Designing a minibinder against a Pseudomonadota baseplate protein

Our target is a baseplate protein from Pseudomonadota, or possibly one domain of it: MILKLTIDDQTYDIDVPAQMMQEARAFYAKMDSDMDRGWQMSRYWVEKPDQYQRCQIVADRILGAMHTENRNMVALMSGYILSRVEHVQEIVVDTSGDITLTEIVA

We start from this 73-residue minibinder: DSEEKARRLTEEAQRFFDEYVDYMDPELRKEFEEALKALRKSIGDPQAFFDAEMEFDSLKLHLLRQIKERKNQ

A model of the two together, with the target as the first chain:
Amino acid sequence: MILKLTIDDQTYDIDVPAQMMQEARAFYAKMDSDMDRGWQMSRYWVEKPDQYQRCQIVADRILGAMHTENRNMVALMSGYILSRVEHVQEIVVDTSGDITLTEIVA
Amino acid sequence: DSEEKARRLTEEAQRFFDEYVDYMDPELRKEFEEALKALRKSIGDPQAFFDAEMEFDSLKLHLLRQIKERKNQ
Repeated sequence: MILKLTIDDQTYDIDVPAQMMQEARAFYAKMDSDMDRGWQMSRYWVEKPDQYQRCQIVADRILGAMHTENRNMVALMSGYILSRVEHVQEIVVDTSGDITLTEIVA
Repeated sequence: DSEEKARRLTEEAQRFFDEYVDYMDPELRKEFEEALKALRKSIGDPQAFFDAEMEFDSLKLHLLRQIKERKNQ
């Protein structure tokens, strides 16, 4: 499956194998369990992020993994978003330091 | 309690390492050891622990895929 990311007006297509998403199901459930306990999103404490907010949290981690050239992490985290959001068209990733500005286009 | 959950998850990660260490080449073993340190250091910081979990589980999935490939050869 392909996740389309836009960062600073550059577009990246991340190919995530369906088998990787299946193998990572337990890991994605652990990520959700962690986020269920509340998350500090920039300057806002969010008691229980909704799916949109969780995708913003994870998109920030994808950005970080791209900076460190960690291709396995980029694919793994992209699979989270693909597994939770049907027909996601694009993610416009915020680079200003406020992850609440990241846009999930579905 | 989030710290208790983090301790339990760190113990599970250590058990995975102990069980699978003989399948790891020296470089991968070092990556796992560093990831385990990161888990332990982040137990009191939920968002840092989230990041350490991501790193550990990325290594775990990589290793399990390697093992599967060896068995198919």

The site is mostly helical. The target offers a nonpolar surface of F27, M31, M35, M73, L76 and M77, with W39 and Q40 on a strand and the charged E23, K30, D34, R37 and R61 around it. The binder lays its third helix here, presenting F50, M54 and L61, while its first helix reaches target S33, D34 and R37.

All the structures and outcomes we will discuss are computed predictions, untested by experiment. We compare each variant with the best design so far, which we call the reference.

1. We begin with E53→K, in the binder's third helix, where the glutamate sits near a like charge, target D34. Predicted binding is greatly diminished. The variant cannot be placed reliably on the target, so we have no contacts to explain why an apparently sensible charge reversal fares so poorly. We keep E53.

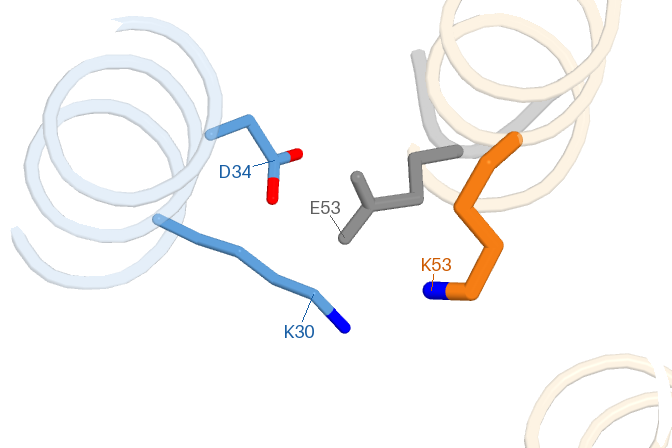
E53→K, with the old side chain in gray, the new one in orange, and target K30 and D34 in blue. The close-ups each come from a single predicted structure, whose polar contacts are dashed; the text follows the consensus of the predictions, so the two can differ.

2. Next door is M54→I. The methionine rests against target F27, R61, M73 and M77. This change is likely an improvement, and it becomes the reference. Isoleucine keeps F27, M73 and M77 and trades R61 for M31, so its partners are all nonpolar. A shorter, branched side chain plausibly fits this patch with less flexibility to give up on binding.

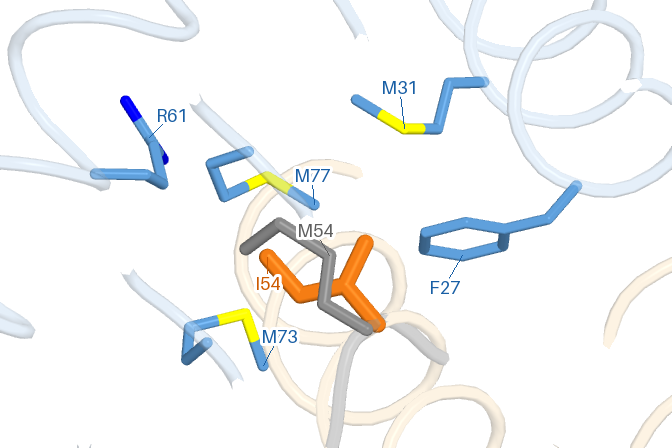
M54→I among target F27, M31, R61, M73 and M77.

3. Now take E53→K/K68→E. In our new reference, E53 forms a salt bridge with target K30, still near D34, while binder K68 grazes target Q19 and E23. Swapping in the pair should leave binding about as good, and we adopt neither. K53 faces the like charge of K30, E68 has no lasting contact, and binder D57 loses its bridge to K30, though F50 gains target M35. Why lysine is tolerated this time is unclear, since both I54 and E68 distinguish this variant from the first.

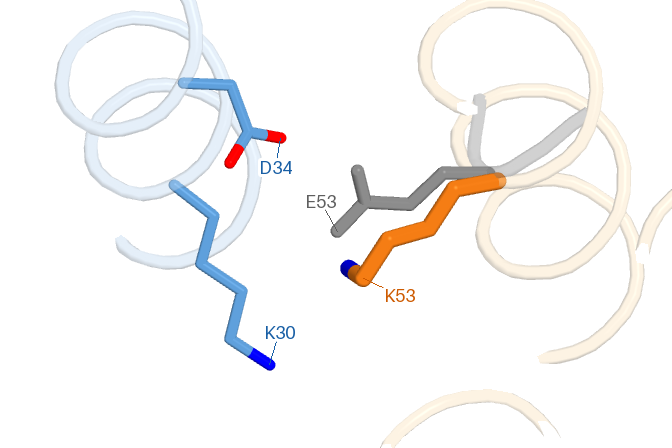
E53→K beside target K30 and D34.

4. With E53→W, a large aromatic ring replaces the glutamate that pairs with target K30. Modelled binding drops sharply, and the reference stands. No dependable bound arrangement emerges, so we can only suspect that the ring is a poor fit between the target's charged K30 and D34.

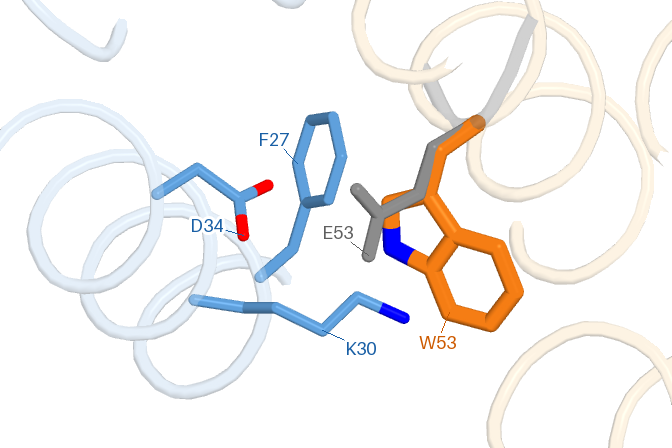
E53→W, laid onto the reference pose, with target F27, K30 and D34.

5. We move to the first helix for L9→T, where the leucine makes no consistent contact with the target. This is likely a wash. Threonine makes none either, which suggests that the position contributes little to the interface. We keep L9.

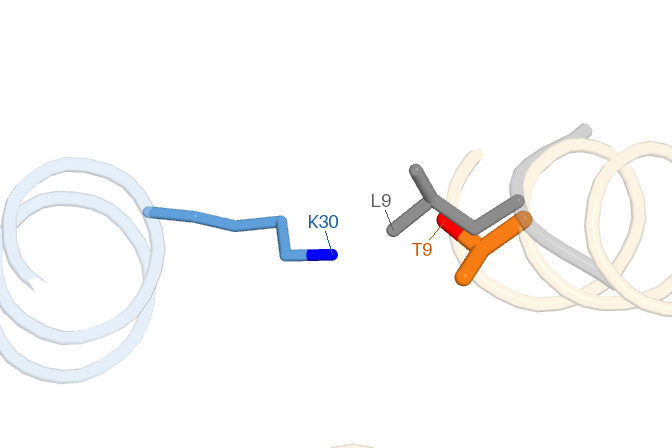
L9→T, shown with target K30.

6. On the same helix we have K5→E. The lysine hydrogen-bonds to target S33 and lies near the positive R37. We expect an equally good binder from this swap, so K5 stays. Glutamate only brushes R37, and binder I54 loses touch with target M31. Relief from repulsion may offset the lost contacts, or the position may simply matter little.

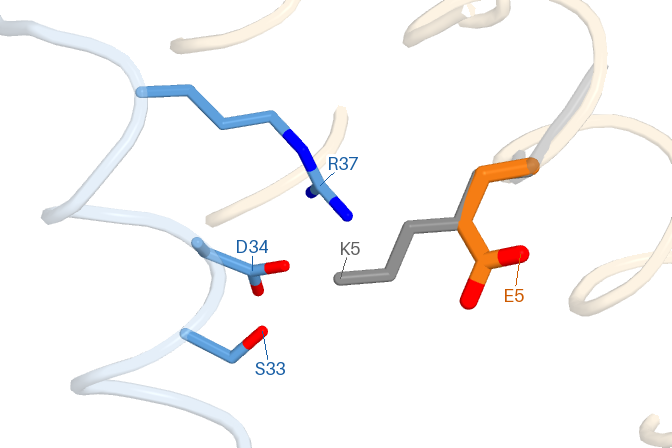
K5→E near target S33, D34 and R37.

7. Consider K5→E/F50→P. Binder K5 lies by target S33 and R37, and F50, in the third helix, sits against target M31, D34 and W39. Predicted binding is diminished, and we leave both changes behind. E5 has no stable partner, and P50 retains only W39. Binder Q47 loses its hold on target W39 and Q40, including a backbone hydrogen bond, although binder L61 and R65 gain packing around target E23. Since K5→E alone is neutral, proline is the probable cause: it removes a broad aromatic surface and can distort a helix.

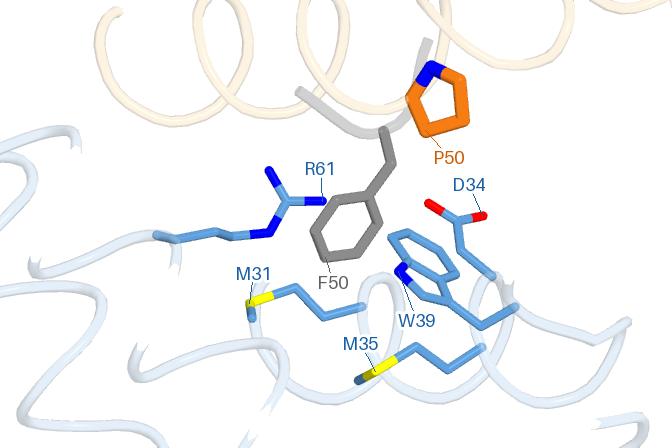
F50→P among target M31, D34, M35, W39 and R61.

8. In K5→E/F50→L, the same lysine change accompanies a leucine in place of the ring that meets target M31, D34 and W39. This is likely a large setback, so the reference is unchanged. E5 again finds no lasting contact. L50 reaches D34 and W39 but misses M31, while binder Q47 loses target W39 and binder I54 loses target M31 and M77. Being nonpolar is apparently not enough here, and the ring may help seat its neighbors. The contacts do not clearly explain why leucine fares worse than proline.

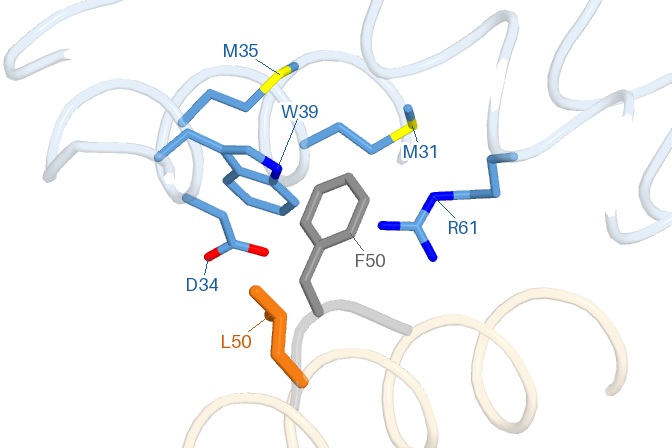
F50→L among target M31, D34, M35, W39 and R61.

9. Farther along the third helix comes H62→Y, where histidine just reaches target N72. Swapping in tyrosine should leave binding much the same. The larger ring settles against N72, and binder L9 picks up target K30, but extra contact with these polar side chains seems to be worth little. We keep H62.

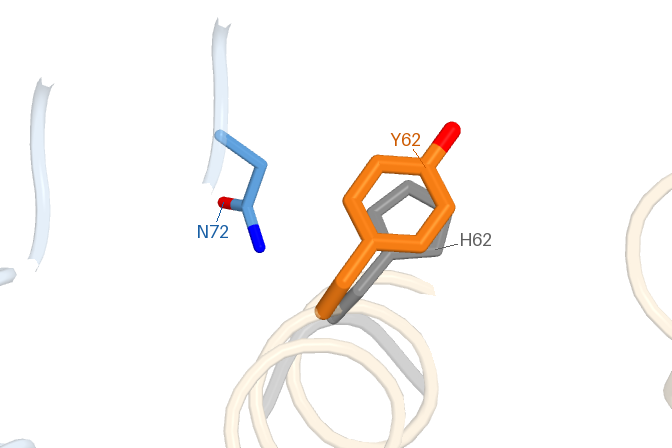
H62→Y next to target N72.

10. K5→E/N72→Q alters both ends of the binder. K5 hydrogen-bonds to target S33 near R37, and the binder's own N72 has no regular partner on the target. Predicted binding is preserved, and neither change is carried forward. Q72 stays unengaged, while E5 now lies against R37 and forms a salt bridge. Such a bridge may gain little at the edge of a site, where water competes for both charges.

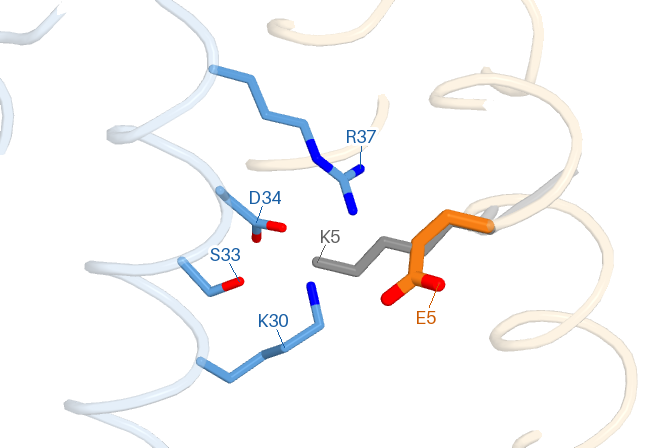
K5→E with target K30, S33, D34 and R37.

11. E55→K reverses the charge of a binder residue that leans on target M73. It likely makes no real difference, and we retain E55. Lysine only skims M73, and binder L9 gains contact with target K30. With an uncharged methionine as partner, the sign of the charge here appears unimportant.

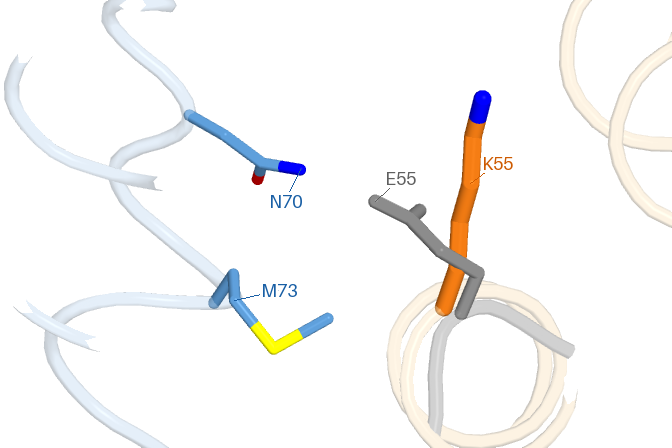
E55→K beside target N70 and M73.

12. E53→Y puts a ring with a hydroxyl group where glutamate bridges to target K30, close to D34. This swap is expected to leave a far weaker binder, so E53 remains. The bound position is too uncertain to give us contacts. Taken with tryptophan, the result suggests that aromatic bulk is unwelcome here, though that does not account for the mixed results with lysine.

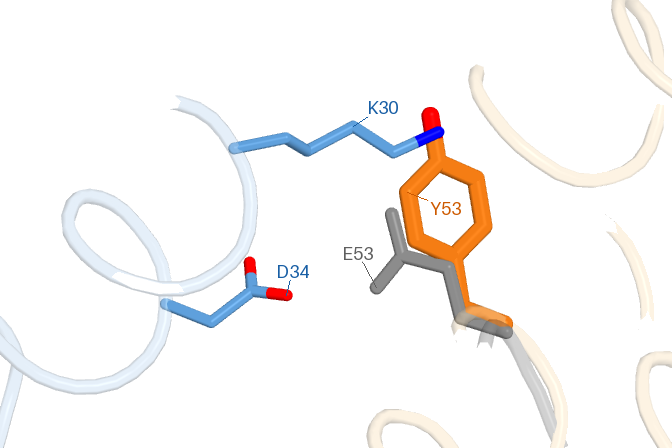
E53→Y, laid onto the reference pose, with target K30 and D34.

13. Now we try E55→W/D57→V. Binder E55 touches target M73, while D57 lies against target F27 and forms a salt bridge with K30. Predicted binding is greatly enhanced, and this variant becomes the reference. W55 rests on M73, and V57 gives up the bridge but meets both F27 and L76. Binder F50, D51 and E53 gain packing against target M35, R61 and F27 respectively, while binder I54 loses target M31 and binder L61 loses target L76. Covering nonpolar surface with nonpolar side chains probably avoids the cost of stripping water from carboxylates, but we cannot divide the credit between the two changes.

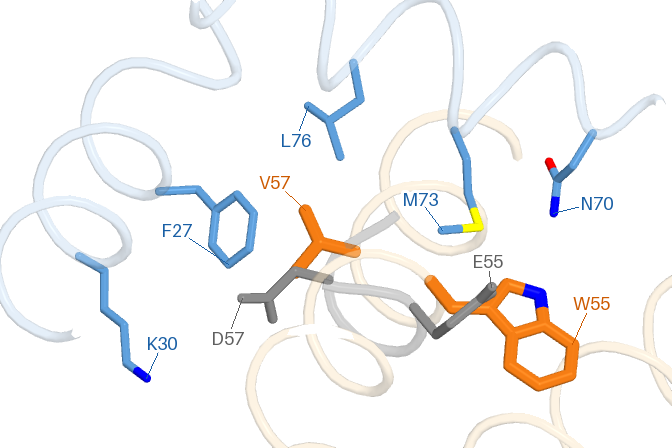
E55→W/D57→V with target F27, K30, N70, M73 and L76.

14. At the start of the first helix we make S2→P, where serine lightly touches target R37. This is likely an even trade, and we keep S2. Proline makes fuller contact with R37, and binder K5 is no longer close to that like charge. Helices often accept proline in their first turn, which may be why it does no harm.

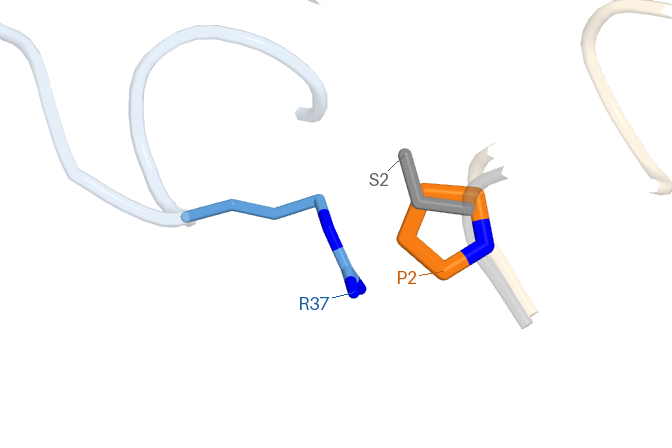
S2→P beside target R37.

15. S2→E replaces the same serine, with its glancing contact to target R37, by an acid. We expect binding to be about equally strong. Glutamate lies along R37 and forms a salt bridge, yet, as with binder position 5, pairing with this arginine seems to add little. S2 stays.

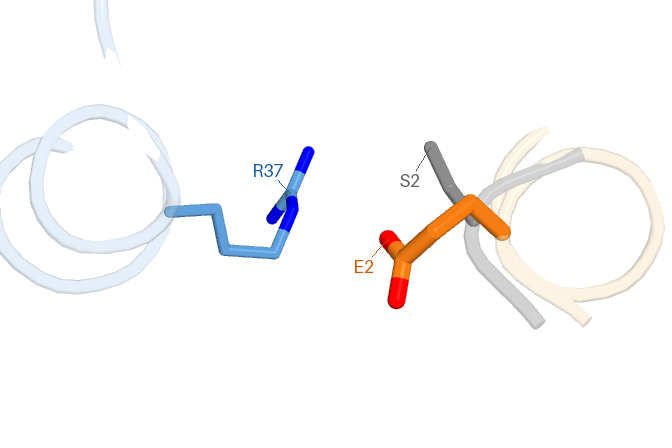
S2→E beside target R37.

16. R65→N shortens a residue late in the binder's third helix, one with no persistent target contact in the reference. Modelled binding is essentially unchanged. Asparagine finds no partner either, so the position probably lies outside the working interface. We keep R65.

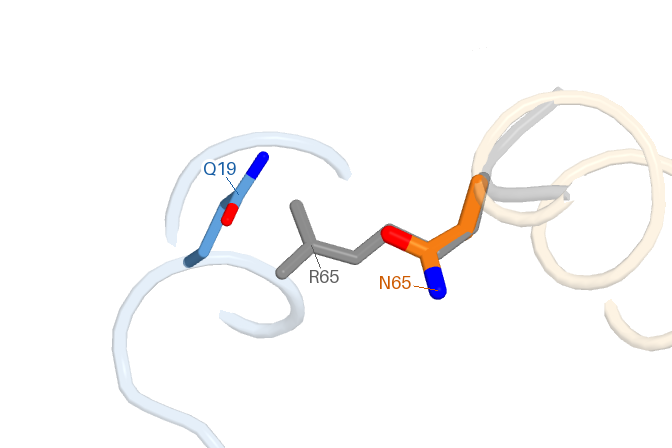
R65→N, shown with target Q19.

The best design is variant 13, which carries M54→I/E55→W/D57→V and is predicted to bind far better than the start, with a confidently modelled interface. Here is its sequence: DSEEKARRLTEEAQRFFDEYVDYMDPELRKEFEEALKALRKSIGDPQAFFDAEIWFVSLKLHLLRQIKERKNQ

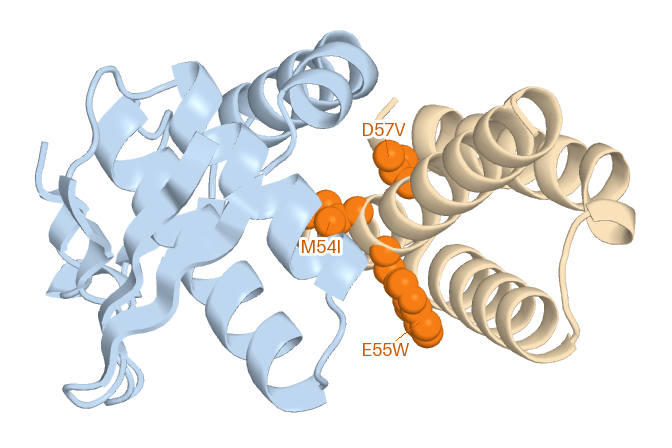
The whole final complex, with the target in pale blue, the binder in pale orange, and the side chains changed by M54→I/E55→W/D57→V as orange spheres.

So what does this target want from a binder? The predictions favor a nonpolar face along the middle of the third helix. That means phenylalanine at 50 against target M31, D34, M35 and W39, and a compact, branched isoleucine at 54 against target F27, M73 and M77. It also means tryptophan at 55 together with valine at 57, covering target M73, F27 and L76.

Polar contacts frame that face in the model. Glutamate is the favored residue at binder 53, where it pairs with target K30. Binder Q47 hydrogen-bonds to the backbone of target Q40, binder D51 bridges to target R61, and binder S58 meets target N72 and M73, although no variant tests these three positions.

The predictions argue against proline or leucine at 50, and against large aromatics or a lone change to lysine at 53. They are largely indifferent to the changes tried at binder positions 2, 5, 9, 62, 65 and 72, even those that add a salt bridge to target R37. What they favor is a well-shaped nonpolar fit to the target's F27 and the methionines around it.